# Mutating a nanobody against a Streptomyces SH3 domain-containing protein

The target was an SH3 domain-containing protein from Streptomyces: MSAADAPAQPFSIGPIWRDSNVRSGPSLESPVQKLLLPDDGVSYDALGWVTGDEVVEGENPKGVIISDIWFELAMGGWCSAVNFDQETVARVVAGH

The starting nanobody, numbered sequentially along its chain, was: EVQLVESGGGLVQPGGSLRLSCAASRFTFSDYYMYWVRQAPGKGLEWVSEIDPDGSSTKYPDSVKGRFTISRDNAKNTLYLQMNSLRPEDTAVYYCAALKPLPGGYQPDSSFFYRGQGTLVTVSS

Backbone model:
Amino acid sequence: MSAADAPAQPFSIGPIWRDSNVRSGPSLESPVQKLLLPDDGVSYDALGWVTGDEVVEGENPKGVIISDIWFELAMGGWCSAVNFDQETVARVVAGH
Amino acid sequence: EVQLVESGGGLVQPGGSLRLSCAASRFTFSDYYMYWVRQAPGKGLEWVSEIDPDGSSTKYPDSVKGRFTISRDNAKNTLYLQMNSLRPEDTAVYYCAALKPLPGGYQPDSSFFYRGQGTLVTVSS
Repeated sequence: MSAADAPAQPFSIGPIWRDSNVRSGPSLESPVQKLLLPDDGVSYDALGWVTGDEVVEGENPKGVIISDIWFELAMGGWCSAVNFDQETVARVVAGH
Repeated sequence: EVQLVESGGGLVQPGGSLRLSCAASRFTFSDYYMYWVRQAPGKGLEWVSEIDPDGSSTKYPDSVKGRFTISRDNAKNTLYLQMNSLRPEDTAVYYCAALKPLPGGYQPDSSFFYRGQGTLVTVSS
């Protein structure tokens, strides 16, 4: 089997540090499908990431987060990267 | 609609100072968190400062702390950024931005209500 036939590997992201909407697309105009609540030790499989609408998060204790990165979750739907630990976001975005 | 107009940018030598202003209109300025953000050439947006609605609390990233001071004058609907000890890496387009807090704090997927068109700051010898 060649590398071209291998399925894309999901990568792990999480936990979230605050509530995160799961939307039908990487846009603030896309309907919210569900709400994820923070739970230490809970991670999510992501299929990939894209750039989408810009989101601003001002309640993080480490400072203000501004990002247009969105993760597609393997369970379905899209989450803004601002709700995840930003060191983890940088690592997975650089690696995928 | 909301208007935010930045001014005060220009060319300055390293070690110099500039004061940016942001004139706000068509919203209740004193209800909003206000921000300065910047975008250097070829880079993403970087948060530079935050000030709460009544001006009692400010935040800065380490890259500017001690050199930049955000302030606001709610009677004049104006936001300011005093930039001292400027360095070449401070070169960027600077934007002011507004975010309204909701009852009970921020909600998921907050976004800047508005961002102005920006003012260019160039720090070069």

All structures and binding effects described here were computed, and none was measured.

1. The first candidate carried P108R and D109S in the binder's CDR3 loop, and it was predicted to bind more loosely than the starting design, which remained the baseline. Pro108 had rested against the target's Asp19 and Asn21, while Asp109 had hydrogen-bonded to target Asn21 and formed a salt bridge with target Arg23. The candidate could not be placed reliably on the target. Losing the charge pair was a plausible cause, although the two mutations were not separated.

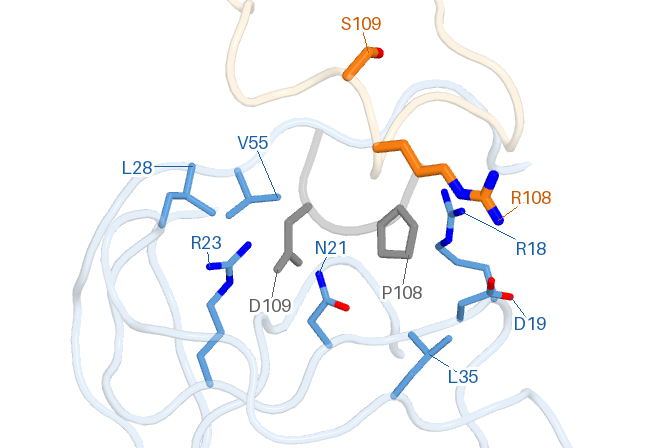
P108R and D109S are overlaid on the earlier pose near target Asp19, Asn21 and Arg23, with old side chains in gray, new ones in orange and target residues in blue. Each close-up shows one of several predicted models, with close polar atoms joined by dashes; the text follows the consensus of the predictions, so the two can differ.

2. With Y106V and S110G, binding would probably be compromised, so neither was kept. Tyr106 had lain against the target's Gly58 and Glu59, and the backbone of Ser110 had paired with that of target Val56. No dependable pose emerged. Glycine can still make backbone hydrogen bonds, so added loop flexibility or the missing aromatic ring may have been responsible.

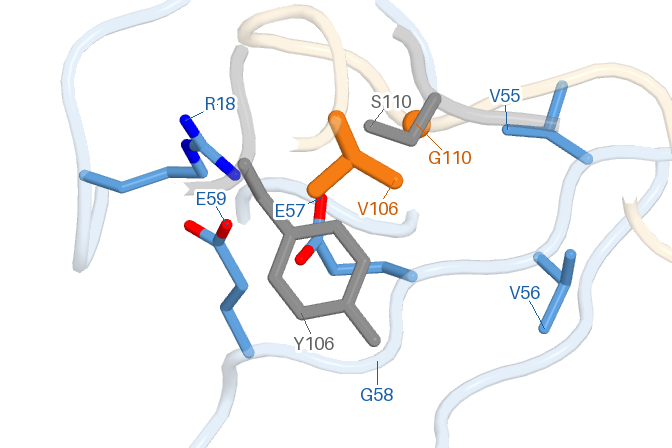
Y106V and S110G are shown with target Val56, Gly58 and Glu59.

3. Four mutations were made together: Y106R, D109Y, S110R and F112L. The predicted outcome was a decline in binding, and the baseline stood. The set removed the acid facing target Arg23 and shrank Phe112, which had nestled against target Val56 and Ile66. With the new pose uncertain, no single mutation could be blamed.

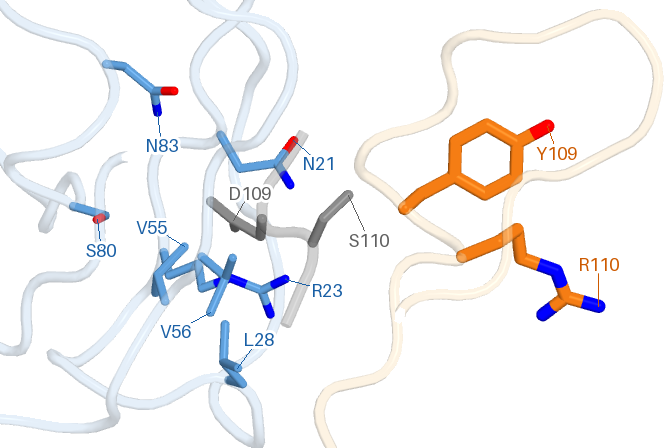
D109Y and S110R are overlaid on the earlier pose beside target Asn21, Arg23 and Val56.

4. Against the baseline, the combination of Y32F, Q107R, P108R and S110T likely won on binding by a wide margin, and it became the new baseline. Gln107 had only grazed target Arg18, whereas Arg107 lay along target Gly58 and Glu59 and hydrogen-bonded to them, largely through its backbone. Arg108 traded proline's contacts for a place against target Arg18, despite their like charges. Thr110 kept the backbone bond to target Val56, and binder position 32 made no lasting contact before or after. The new anchoring at 107 was the most visible explanation, but it was not tested alone.

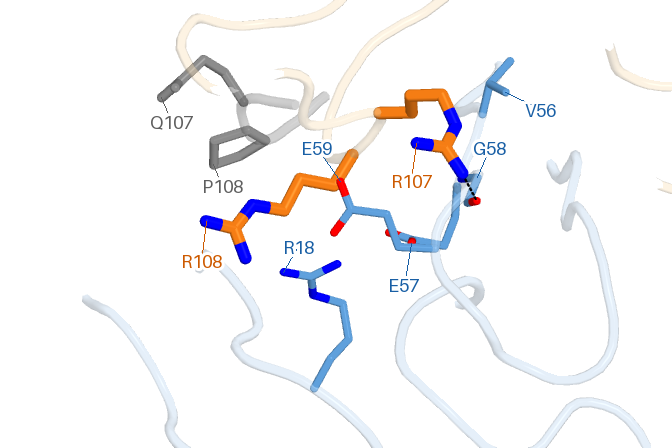
Q107R and P108R are shown near target Arg18, Gly58 and Glu59, with the old binder laid onto the new pose.

5. The pair Y35F and L99S was expected to weaken the complex greatly and was dropped. The binder's Tyr35, in CDR1, had touched target Val64, and its Leu99 had touched target Val56. The candidate had no trustworthy pose. A small polar serine would cover a valine poorly, which may explain the loss, though removing the tyrosine hydroxyl could also have mattered.

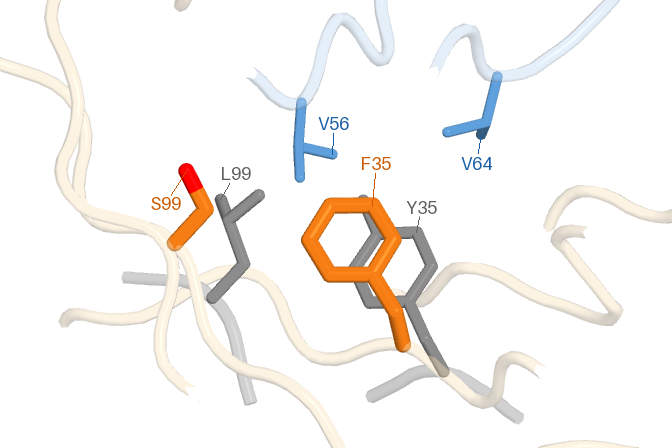
Y35F and L99S are shown with target Val56 and Val64.

6. As far as predicted binding went, T110V with S111R was beneficial, and both were carried forward. Val110 preserved the backbone bond to target Val56, which needs no side-chain hydroxyl. Ser111 had scarcely reached the target, but Arg111 stretched across target Leu28 and formed salt bridges with target Glu29 and Asp53. A long side chain ending in a positive charge suits such an acidic patch and probably contributed, although valine's share was unknown.

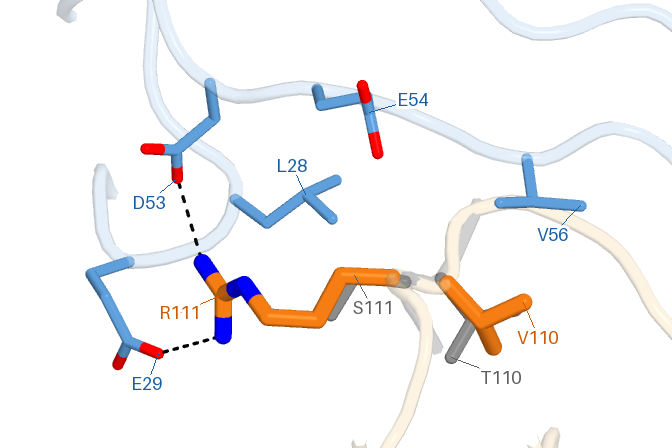
T110V and S111R are shown with target Leu28, Glu29, Asp53 and Val56.

7. The candidate bearing V110D and R111G was modelled as a far looser binder than the baseline and was set aside. Glycine removed the side chain that had bridged to target Glu29 and Asp53, while aspartate introduced a charge where the binder had paired with the hydrophobic target Val56. Either could have been costly, and the pose was too uncertain to distinguish them.

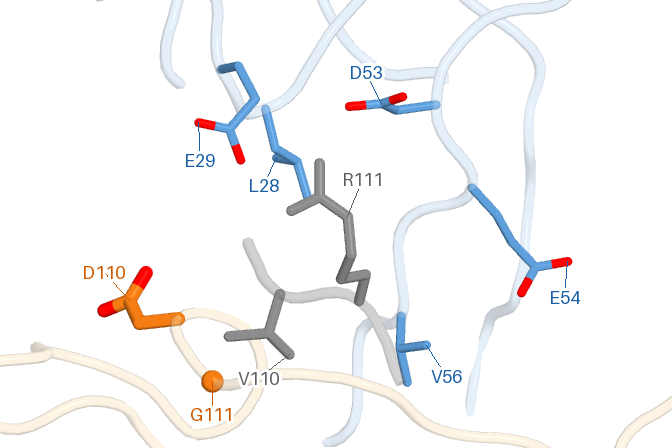
V110D and R111G are overlaid on the earlier pose near target Glu29, Asp53 and Val56.

8. If G105A, R107K, R108K and D109G were made, binding would probably be severely compromised, so the baseline was retained. In that baseline, Gly105 only brushed target Glu59, Arg107 bonded to target Gly58, Arg108 had acquired a salt bridge with target Asp19, and Asp109 held target Asn21 and Arg23. No reliable complex was obtained. The lysines conserved charge, making the lost acid at 109 a natural but unproven suspect.

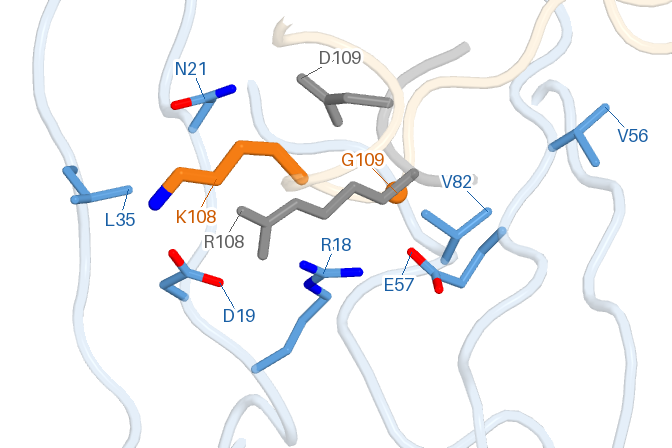
R108K and D109G are overlaid on the earlier pose near target Arg18, Asp19 and Asn21.

9. The binder next received R107L and D109E. The computed outcome was an improvement in binding, and this candidate became the baseline. Leu107 kept the backbone bonds to target Gly58 and Glu59, showing that they did not require arginine. Glu109, one methylene longer than aspartate, still engaged target Asn21 and Arg23. It also gained a hydrogen bond to target Asn83, contact with target Val55 and backbone pairing with target Val56. These additions may have outweighed the loss of contact between binder Tyr106 and target Glu59.

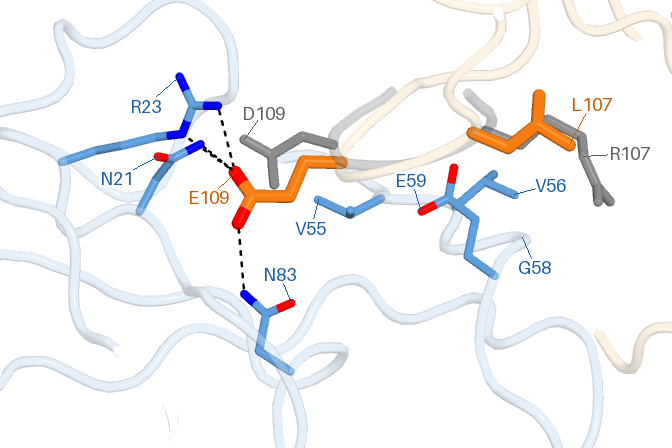
R107L and D109E are shown with target Asn21, Arg23, Gly58 and Asn83.

10. Set against the baseline, Y35W, L99F, R108S and E109L together likely lost heavily on binding, and none was kept. The larger rings at binder positions 35 and 99 may have crowded target Val64 and Val56. Ser108 and Leu109 also lacked the charges that had paired with target Asp19 and Arg23. Without a credible pose, these remained only possibilities.

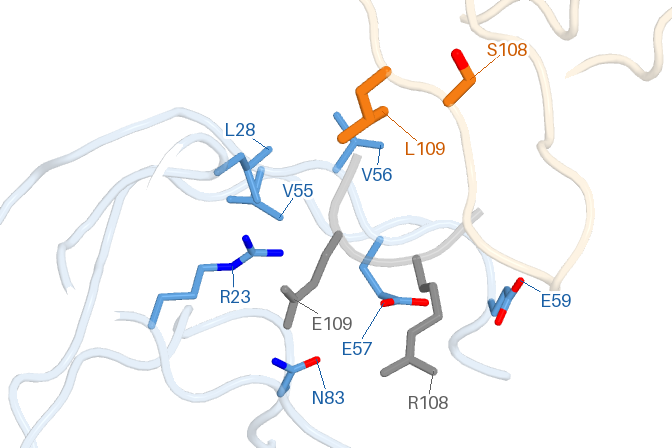
R108S and E109L are overlaid on the earlier pose near target Arg23, Val55 and Asn83.

11. On its own, V110D was expected to weaken the complex sharply, so valine stayed. In the current baseline, Val110 both paired with the backbone of target Val56 and leaned against that residue. The aspartate candidate could not be positioned with confidence. A carboxylate is costly to strip of water beside a hydrophobic residue, and this may also have contributed to the result for candidate 7.

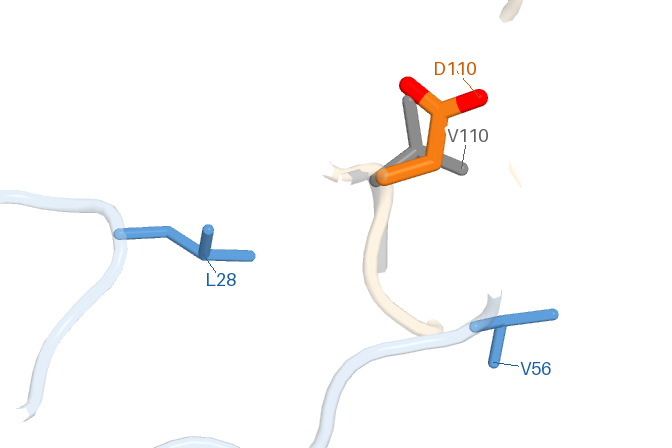
V110D is shown with target Leu28 and Val56.

12. For predicted binding, L107T was detrimental, and leucine was retained. Thr107 preserved the backbone bonds to target Gly58 and Glu59 but lost leucine's close fit against that glycine. A new backbone bond from binder Glu109 to target Glu57 apparently did not compensate. Glycine leaves the main chain exposed, and a longer side chain probably covered it better.

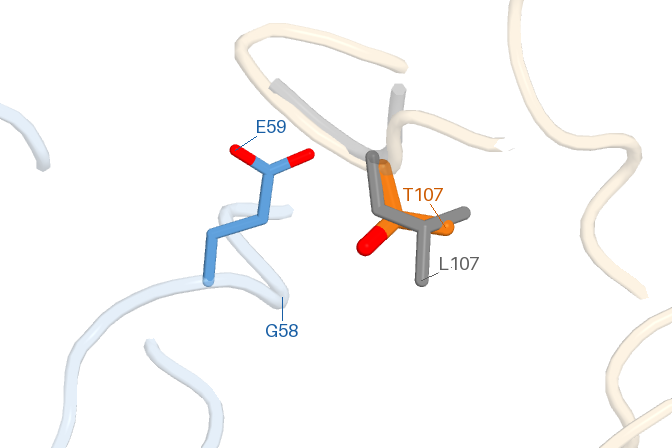
L107T is shown with target Gly58 and Glu59.

13. The mutation evaluated next was V110I, and the resulting binder was predicted to be looser than the baseline, which stood. Ile110 made the same kinds of contact with target Val56 as valine had, and binder Tyr106 regained its contact with target Glu59. The contacts did not explain the decline.

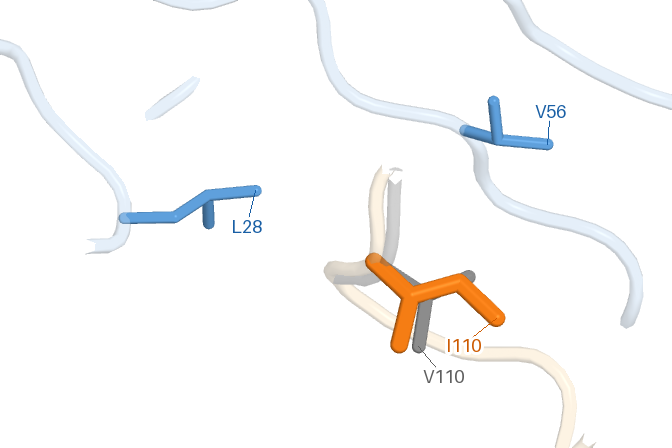
V110I is shown with target Leu28 and Val56.

14. With E109H and V110L, binding would probably suffer, and the pair was not adopted. His109 kept the contacts with target Val55, Val56 and Asn83 but lost the hydrogen bond to target Asn21 and the salt bridge with target Arg23. Leu110 retained its backbone bond yet no longer fitted against target Val56. Nearby, binder Arg108 lost its bridge to target Asp19, while it and binder Tyr106 came to touch target Glu59. Both the missing acid and the altered shape at 110 could have contributed.

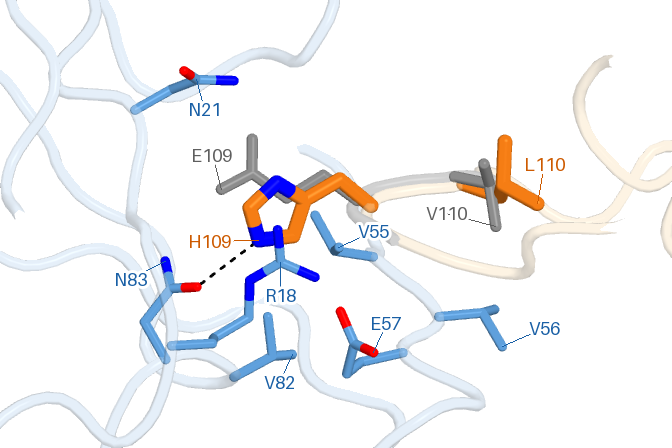
E109H and V110L are shown with target Asn21, Val55, Val56 and Asn83.

15. A single mutation was made: R111N. The modelled outcome was a decline in binding, so arginine stayed. The short, neutral Asn111 merely skimmed target Leu28 and Glu54, and the salt bridges to target Glu29 and Asp53 disappeared. Binder Tyr106 again picked up target Glu59. This isolated change supported the inference from candidate 6 that reach and positive charge mattered at 111.

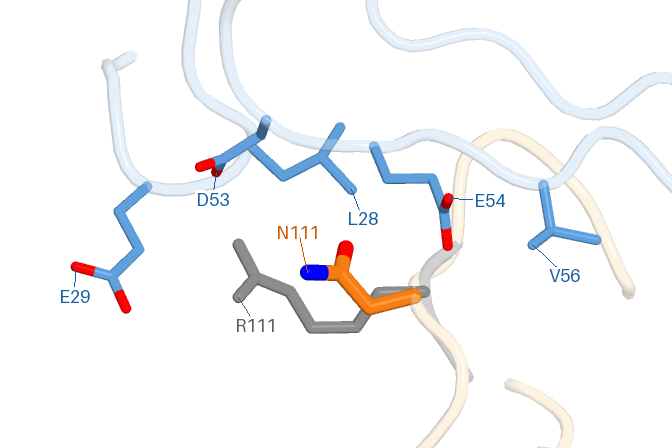
R111N is shown with target Leu28, Glu29, Asp53 and Glu54.

16. Against the baseline, F112Y likely lost on binding by a wide margin and was discarded. Phe112 had contacted both Val56 and Ile66 of the target, whereas Tyr112 kept only the valine. Renewed contact between binder Tyr106 and target Glu59 did not rescue it. Tyrosine adds just a hydroxyl, so this hydrophobic site probably had little room for an extra polar group.

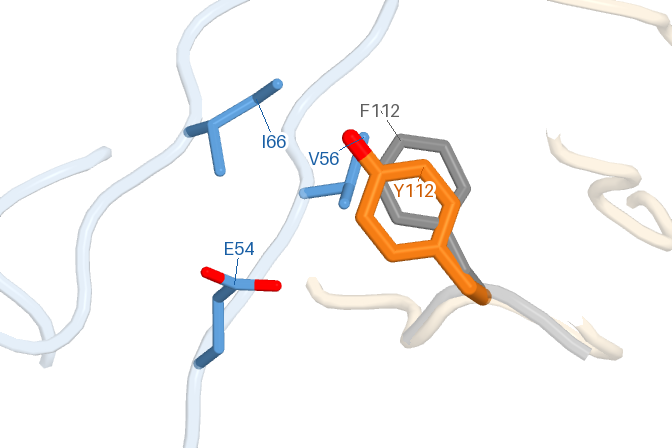
F112Y is shown with target Glu54, Val56 and Ile66.

17. R108H was expected to strengthen the complex, and it was carried forward. Arg108 had formed a salt bridge with target Asp19 but also sat close to the positive target Arg18. His108 gave up that bridge and instead lay against target Arg18 and Glu57, hydrogen-bonding to each. Binder Glu109 also gained a backbone bond to target Glu57. Histidine is mostly neutral and can both donate and accept hydrogen bonds, so it plausibly relieved the repulsion while suiting these oppositely charged neighbours.

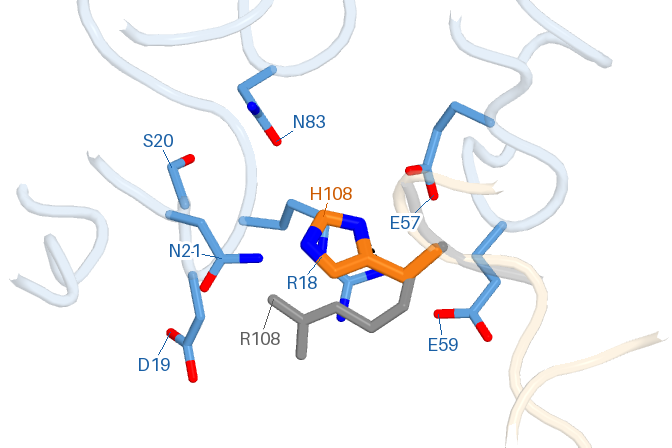
R108H is shown with target Arg18, Asp19 and Glu57.

Candidate 17 was the best design overall, with a confidently modelled interface and far better predicted binding than the start. It differed from the starting nanobody by Y32F, Q107L, P108H, D109E, S110V and S111R.

Its sequence was: EVQLVESGGGLVQPGGSLRLSCAASRFTFSDFYMYWVRQAPGKGLEWVSEIDPDGSSTKYPDSVKGRFTISRDNAKNTLYLQMNSLRPEDTAVYYCAALKPLPGGYLHEVRFFYRGQGTLVTVSS

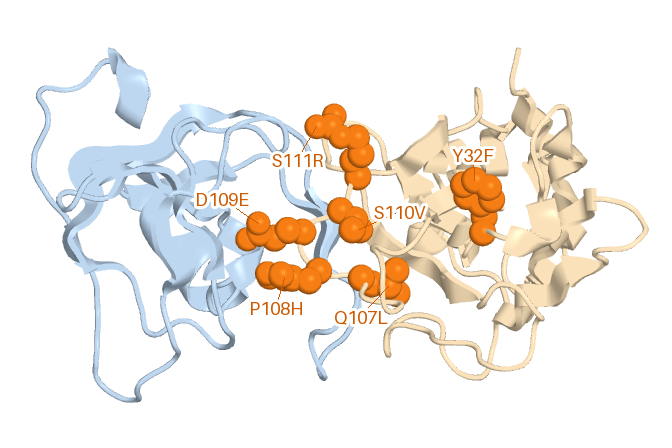
The whole final complex is shown with the target in pale blue, the binder in pale orange and the side chains that differ from the start as orange spheres.

The predictions favored a binder whose CDR3 positions 107 to 112 ran along the target's Val56 to Glu59, held by backbone hydrogen bonds. Within that stretch, they favored leucine at 107 to cover target Gly58, and histidine at 108 between target Arg18 and Glu57. Glutamate at 109 suited target Arg23, Asn21 and Asn83, although that position was never mutated alone. The preferred design continued with a compact valine at 110 against target Val56, an arginine at 111 reaching target Glu29 and Asp53, and a phenylalanine at 112 over target Val56 and Ile66.

Around this loop, the binder's Tyr35, Val37, Leu45, Trp47 and Leu99 covered a hydrophobic surface formed by the target's Val56, Gly63, Val64 and Ile66. Binder Lys59 bonded to the backbone of target Gly58, and binder Arg115 paired with target Glu54. Of these supporting positions only 35 and 99 were varied, and both candidates that changed them were predicted to bind far worse.

The predictions argued most clearly against an acid at binder position 110 or a hydroxyl on the ring at 112. They also disfavored a larger side chain at 110, a short polar one at 107 or 111, and every combination that removed the acid at 109.